Scientist: What are the two sequences?

Colleague: The target is a thioesterase from Burkholderiaceae, possibly a single domain of it: MSDTRFERGSETARPGFLALCRVVRDPSDPARFAGDADPRRYGDWSSAQPALLVIEALHQFAVKASRTMHGAPALMVPAQLRELTLHRVDGYPRLALSGTVAKHGDGYRVDVSARNADANMYPAVASGTVFVALMPARVPAFSAPGARP

The starting design is an 84-residue minibinder: MREEVKKMIELYEKAREKLIAEVREILSNPNPSDEDWDEIDSINDDIIELEEVIEYLKEVLKNGDYDKVPLFATAYVQAVLQSA

This is the structural model for those sequences.
């Protein structure tokens, strides 16, 4: 089960909320996930430091993987990042991501790593553990304008 | 950390207001196309996600739990603010 909202607007001028990272569940191991992140998908985001985009990719991976593991609609926030290892990042490389998801309290623990997909041998870029919290249910419509007839 | 979280909230609120304005602009057309409605649906989904993050950040600010700041939406927010 993937977030089909990510795939909408492939022709839009602006990416969707979690568009930095795509995530796919391993068909042979339901706790394992793979993904990719392409910072250039956001256009010329030269004001954002490359390391920040790597960290955001780890967090987005964790949220998307946790949503898939959860299997029902839920809003989630990556509440903590622990044991972060971050190597120097020059430019805005594409990232190959992988990780595992386990239930942790009322949320999820995601161990994730990222490698540079633009370089030979996919050298390590980052790794860490993200703890994802489930948000309480909300009534969202009062802030979102418009409804399709 | 307190001032940094306040700045994040301010930036995210600006992005939220811009997304709302974009929906209103589409709806200024009395006969929006199916493509227009698909765009509205997508933007509304993003507004909902962004509002949840803003609410979470406000709780972090209130409780002083600065080791729990989520860092997954700043690139998106900057893209929204840079779009025409």
């Amino acid at each position: 089960m993937s977030d089909t909202r990510f795939e909408r607007g492939s022709e839009t001028a602006r990416p969707g909320f979690l568009a930095l990272c795509r995530v796919v569940r391993d068909p042979s191991d339901p706790a394992r996930f793979a993904g990719d992140a392409d910072p250039r998908r956001y256009g010329d985001w030269s004001s954002a430091q490359p390391a920040l985009l790597v960290i955001e990719a780890l967090h987005q991976f964790a949220v998307k993987a946790s949503r898939t593991m959860h299997g029902a609609p839920a809003l989630m926030v990556p509440a903590q990042l622990r044991e972060l290892t971050l190597h120097r990042v020059d430019g805005y490389p594409r990232l190959a991501l992988s990780g595992t998801v386990a239930k942790h309290g009322d949320g999820y623990r995601v161990d994730v790593s990222a490698r540079n997909a633009d370089a030979n041998m996919y050298p390590a870029v980052a790794s860490g553990t993200v703890f994802v919290a489930l948000m309480p249910a909300r009534v969202p419509a009062f802030s979102a304008p418009g409804a399709r007839p | 950390m307190r001032e940094e979280v306040k700045k994040m909230i301010e930036l995210y609120e600006k992005a939220r207001e811009k997304l709302i304005a974009e929906v209103r602009e589409i709806l200024s057309n009395p006969n929006p196309s199916d493509e227009d409605w698909d765009e509205i649906d997508s933007i509304n989904d993003d507004i909902i996600e962004l509002e949840e993050v803003i609410e979470y950040l406000k709780e972090v600010l209130k409780n002083g739990d600065y080791d729990k700041v989520p860092l997954f939406a700043t690139a998106y927010v900057q893209a929204v603010l840079q779009s025409a």

Scientist: Where does the binder sit?

Colleague: Its second helix runs past the target's Phe17, Arg67, Leu75 and the stretch from Met135 to Arg148. The following loop and third helix meet the target's Phe17, Trp45, Glu56, His59 and Pro78, while the first helix reaches Arg14 and Pro145. All the structures and binding outcomes here are computed, and none is a measurement.

Scientist: The first round is D38E, in the binder's second helix. What happens?

Colleague: Predicted binding is essentially unchanged. Asp38 forms a salt bridge with the target's Arg148, whereas the longer glutamate finds no lasting partner. New contacts appear with the target's Ala141 and Phe142, so either they compensate or the bridge is worth little. Asp38 stays.

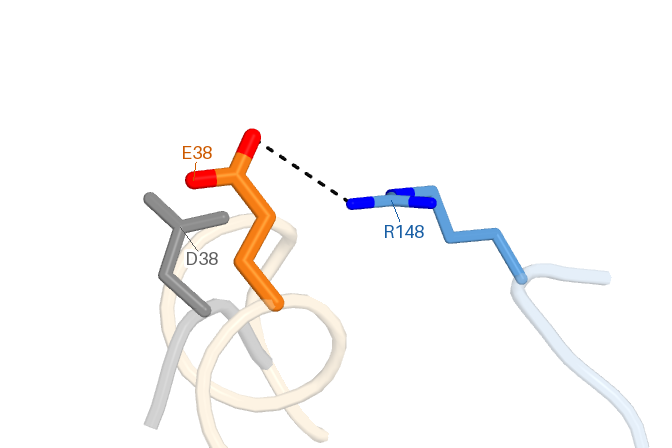
D38E beside the target's Arg148, with the old side chain in gray, the new one in orange and target residues in blue. Throughout, dashed lines are the polar contacts of just the one model drawn; the text follows the consensus of the predictions, so the two can differ.

Scientist: What about L19F+F72S, in the first helix and the loop before the third?

Colleague: Predicted binding is far weaker, and the pair is dropped. Leu19 originally rests against the target's Arg14, and Phe72 lies among its Phe17, Leu18, His59, Val63 and Pro78. The variant has no reliable placement, so its contacts are unknown. A small, polar serine would plausibly leave that largely hydrophobic pocket unfilled, but the added bulk at 19 could also contribute.

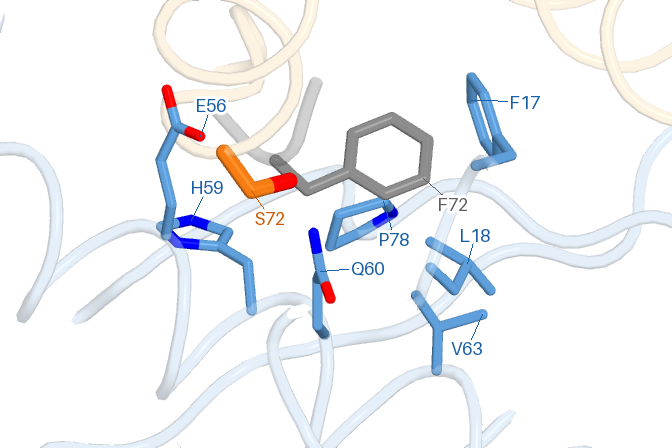
F72S, with the variant laid onto the earlier design's pose, among target residues including Phe17, His59, Val63 and Pro78.

Scientist: And A75P, near the start of the third helix?

Colleague: Predicted affinity increases greatly, making this the best design so far. Ala75 touches the target's Tyr42 and Trp45 and makes a backbone hydrogen bond to Glu56. Proline gives up that bond and Trp45, but nestles among Tyr42, Ala48, Leu52, Leu53 and Glu56. Its ring probably fills this mostly nonpolar hollow better, and a helix's first turn accommodates proline well because the backbone NH groups there lack helical partners anyway.

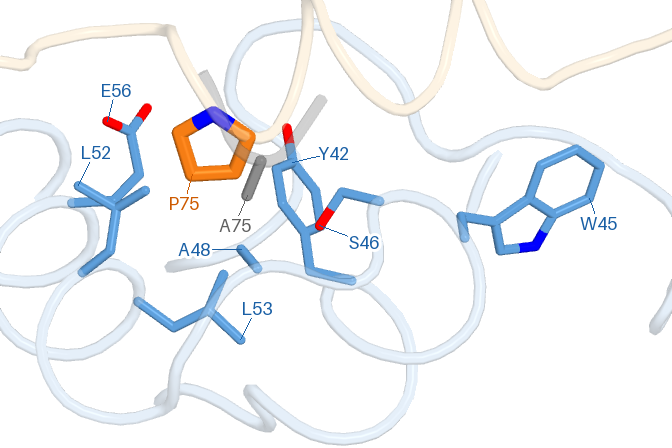
A75P among target residues including Tyr42, Trp45, Ala48, Leu52, Leu53 and Glu56.

Scientist: With Pro75 in place, how does F72L+Y76W fare?

Colleague: It is predicted to bind much more weakly, so neither substitution is kept. Beforehand, the binder's Phe72 and Tyr76 both contact the target's Phe17, with Tyr76 also reaching Gly16 and Tyr42. Afterwards, the binder's position is too uncertain to describe. Leucine may underfill one spot, or tryptophan may crowd the other, and this round cannot separate the two.

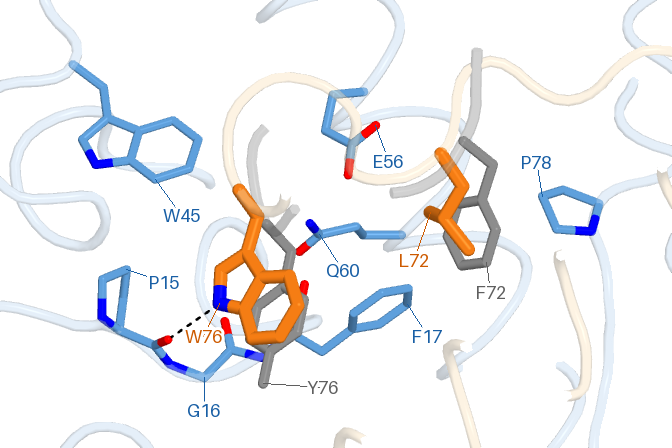
F72L+Y76W with target residues including Gly16, Phe17, Trp45, Glu56 and Pro78.

Scientist: What does E59K do, further along the second helix?

Colleague: Predicted binding is stronger, and this becomes the best design so far. The binder's Glu59 has no consistent contact, and lysine only grazes the target's Met135 and Pro136, which hardly explains the gain. Elsewhere, the Asp38 bridge to the target's Arg148 returns, while some contacts with its Phe142 go. The charge reversal may act indirectly, perhaps by easing repulsion within this acidic helix.

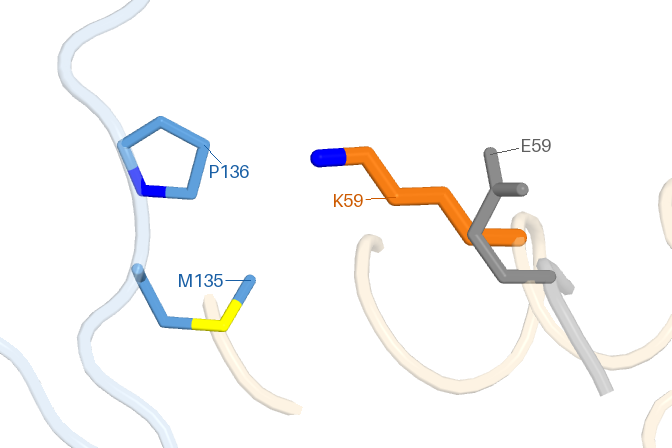
E59K beside the target's Met135 and Pro136.

Scientist: Then E52Q+F72Y, in the second helix and the loop?

Colleague: The pair is predicted to bind more tightly, and both substitutions enter the best design so far. Gln52 keeps glutamate's contacts with the target's Leu75 and Met135 but loses its salt bridge to Arg138. Tyr72 retains Phe17, His59 and Pro78, and trades Leu18 and Glu56 for Val63. A neutral side chain may suit the greasy surface at 52, and tyrosine preserves the aromatic ring at 72, but neither can be credited alone.

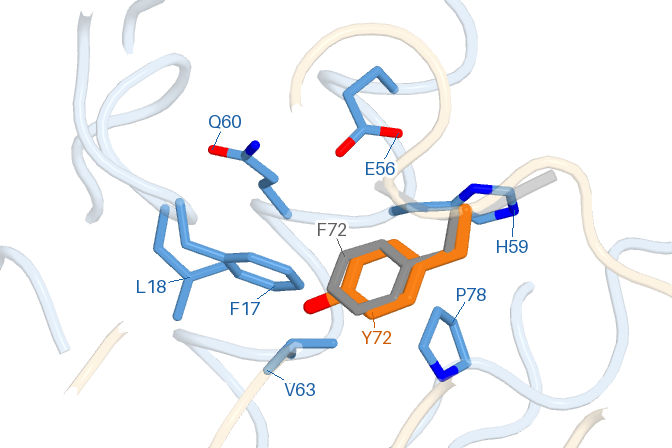
F72Y among target residues including Phe17, His59, Val63 and Pro78.

Scientist: How about Y56R, in the second helix?

Colleague: Predicted affinity decreases sharply, so Tyr56 stays. Tyrosine covers the target's Val77, Ala79 and Met135, while arginine reaches the first two and misses Met135. The whole binder shifts, losing its hold on Arg148 and a hydrogen bond from Asp46 to the target's Phe17 backbone. A flexible, charged side chain seems a poor substitute for a broad ring on this hydrophobic patch.

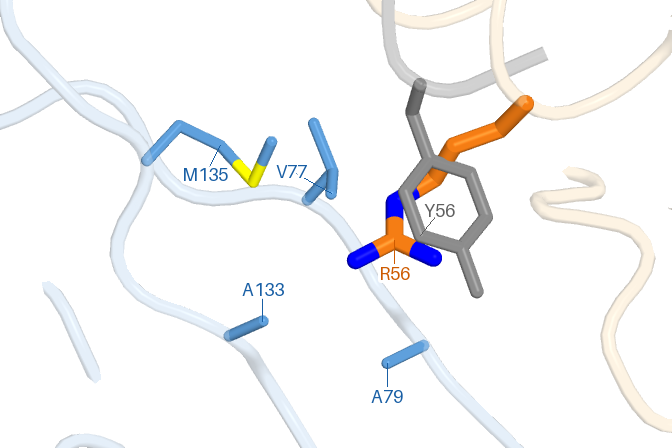
Y56R with the target's Val77, Ala79, Ala133 and Met135.

Scientist: And E49R, in the same helix?

Colleague: Predicted binding is weaker, and the substitution is set aside. Glu49 lies against the target's Phe17 and pairs with its Arg67. Arginine keeps Phe17 and adds Leu18, but the salt bridge is gone. The likely cost is replacing an attraction with two neighbouring positive charges.

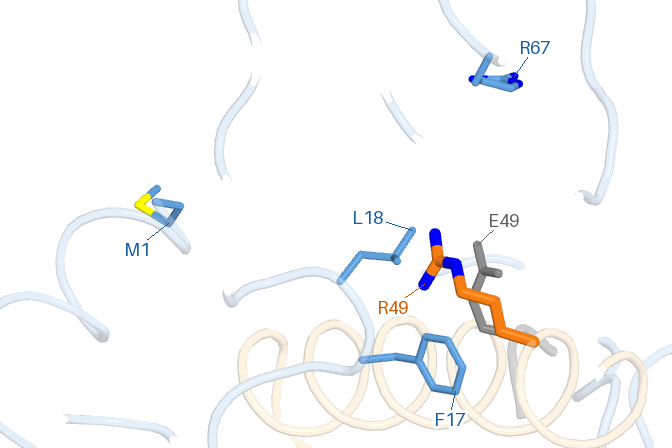
E49R near the target's Phe17, Leu18 and Arg67.

Scientist: What comes of T74N, where the third helix begins?

Colleague: That variant is predicted to bind more weakly, so Thr74 remains. Both side chains touch the target's Leu52, so the local contacts offer little explanation. Further along, the binder's Ala79 and Gln82 lose the target's Ser46, and the distant Asp38 bridge also goes. Threonine may seat the helix better, though that is only an inference.

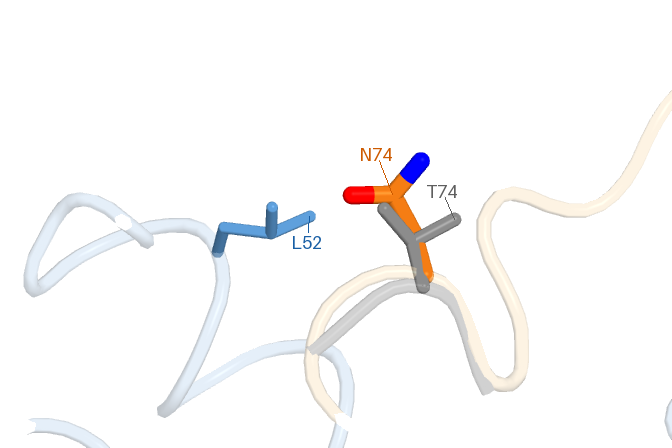
T74N beside the target's Leu52.

Scientist: Back in the second helix, what about E55Q?

Colleague: Predicted affinity holds about level, and Glu55 is retained. Glutamate leans on the target's Met135 and Arg138 and forms a salt bridge with the arginine. Glutamine merely brushes Met135 and Val139. The bridge apparently adds little, perhaps because water competes well for these charges.

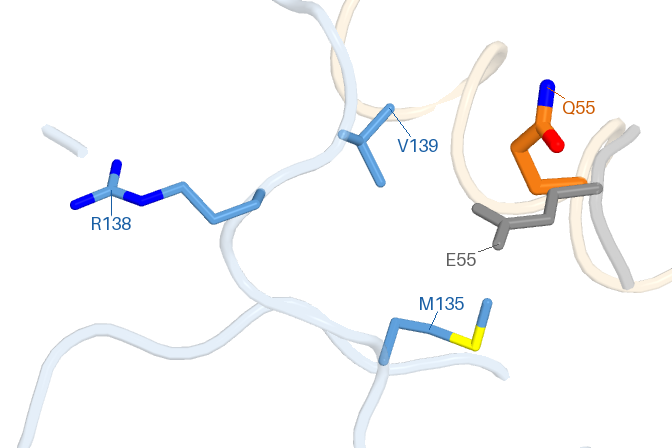
E55Q with the target's Met135, Arg138 and Val139.

Scientist: How does Y72V in the loop turn out?

Colleague: Predicted binding is much weaker, so Tyr72 stays. Valine still touches the target's His59 and Pro78 but no longer reaches Phe17 or Val63. This lone substitution suggests that hydrophobicity is not enough, and that the pocket needs the size of a ring. That fits the serine and leucine variants too, although each carries a second change.

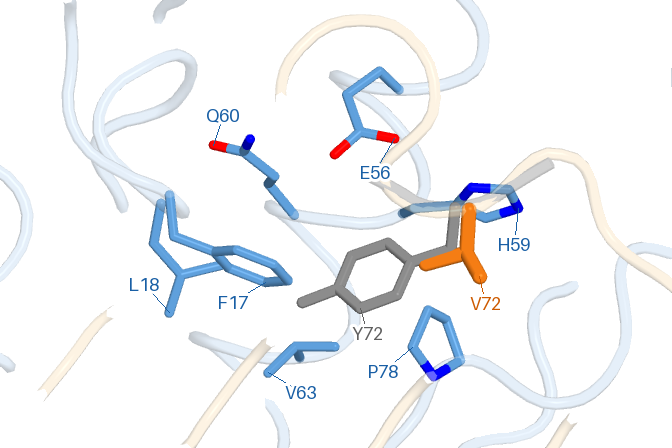
Y72V among target residues including Phe17, His59, Val63 and Pro78.

Scientist: And Q52L, in the second helix?

Colleague: There is no clear change in predicted binding, and Gln52 is kept. Leucine preserves the contacts with the target's Leu75 and Met135 and adds Val77. The extra hydrophobic contact brings no evident benefit, so this position seems to accept either neutral side chain.

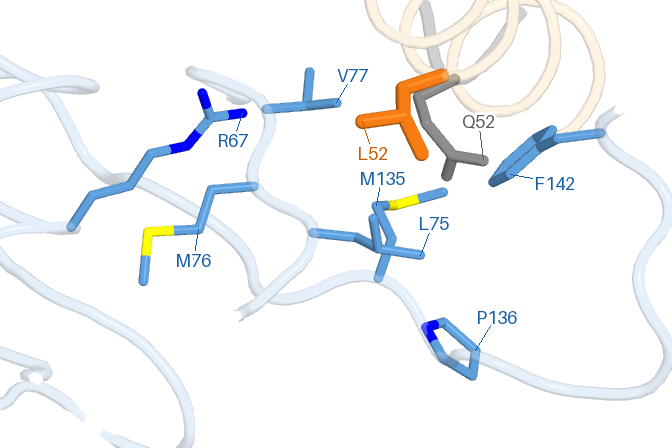
Q52L with target residues including Leu75, Val77 and Met135.

Scientist: What about its neighbour, with E51D?

Colleague: It is predicted to bind about as tightly, so Glu51 remains. Glutamate touches the target's Ala141 and hydrogen-bonds to its backbone. The shorter aspartate instead forms a salt bridge with Arg138. One polar interaction appears to stand in for the other.

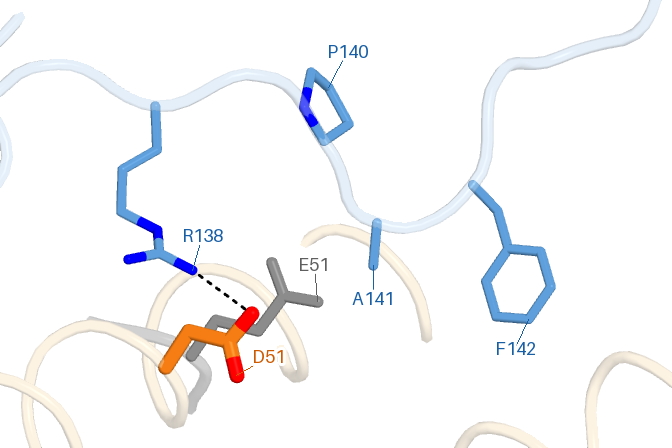
E51D with the target's Arg138, Pro140, Ala141 and Phe142.

Scientist: Does E39D, earlier in that helix, make a difference?

Colleague: Predicted affinity is much the same, and the substitution is not adopted. Glu39 has no persistent partner, while aspartate picks up a salt bridge to the target's Arg8. An ion pair at the fringe probably does little more than repay the cost of shedding water and fixing two side chains in place.

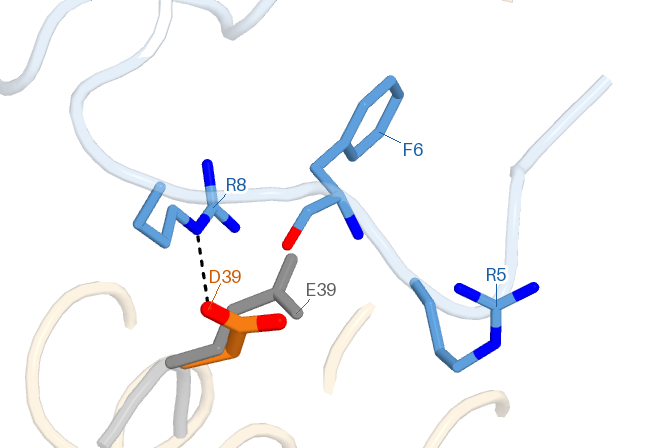
E39D near the target's Arg5, Phe6 and Arg8.

Scientist: How does E49K do?

Colleague: Predicted affinity decreases, and Glu49 stays. Like arginine, lysine touches the target's Phe17 and Leu18 but cannot pair with Arg67. Both positive replacements lose ground, which suggests that the acid matters here, although no neutral variant separates lost attraction from added repulsion.

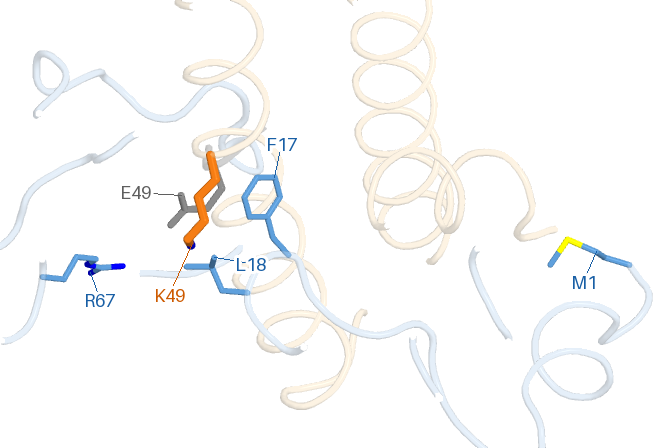
E49K near the target's Phe17, Leu18 and Arg67.

Scientist: And L50N, one position along?

Colleague: The variant is predicted to bind far more weakly, so Leu50 is kept. Leucine sits against the target's Phe17, which asparagine only skims. The binder's Asp46 also loses its packing against that residue, and Trp37 and Asp38 let go of Arg148. A polar amide probably covers the aromatic ring poorly, and asparagine is also less favorable in a helix.

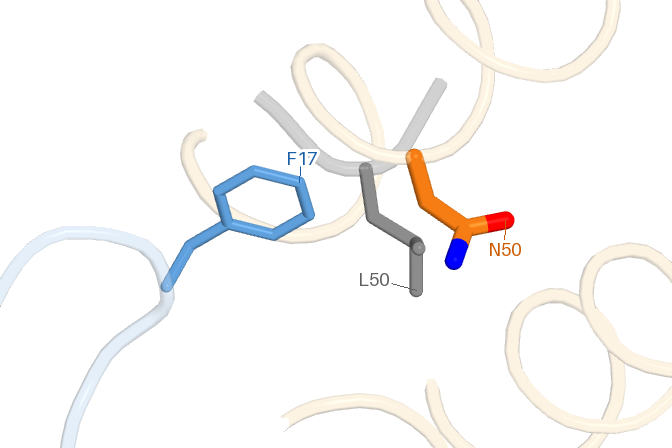
L50N beside the target's Phe17.

Scientist: Which design comes out best overall?

Colleague: The one carrying E52Q+E59K+F72Y+A75P. Its predicted binding is far stronger than the starting design's, and its interface is modelled with confidence. The sequence is: MREEVKKMIELYEKAREKLIAEVREILSNPNPSDEDWDEIDSINDDIIELEQVIEYLKKVLKNGDYDKVPLYATPYVQAVLQSA

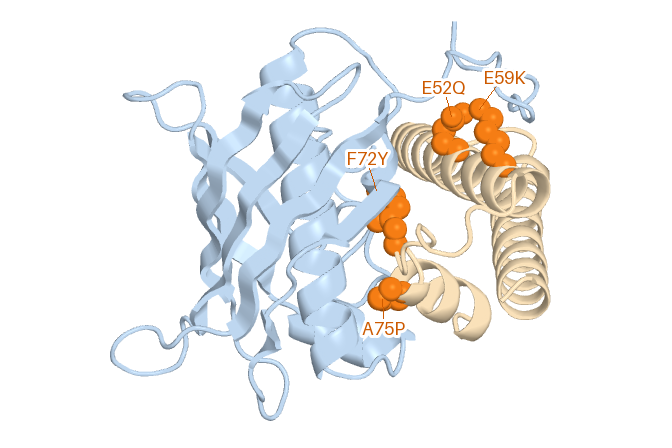
The whole final complex, with the target in pale blue, the binder in pale orange and side chains that differ from the start as orange spheres.

Scientist: So what does this target want from a binder?

Colleague: The predictions favor well-fitted hydrophobic contacts. On the binder, that means an aromatic ring at 72 between the target's Phe17, His59, Val63 and Pro78, leucine at 50 against Phe17, and tyrosine at 56 over Val77, Ala79 and Met135. Proline at 75, in the hollow by the target's Tyr42, Leu52 and Leu53, gives the largest predicted gain, and threonine is preferred to asparagine just before it.

Among the charges, they favor glutamate at 49 facing the target's Arg67, and lysine over glutamate at 59, for reasons that remain unclear. Glutamine or leucine serves at 52, while making or breaking salt bridges at 38, 39, 51 and 55 barely moves predicted affinity. What they disfavor is a small side chain at 72, a polar one such as asparagine at 50, arginine at 56, or a positive charge at 49.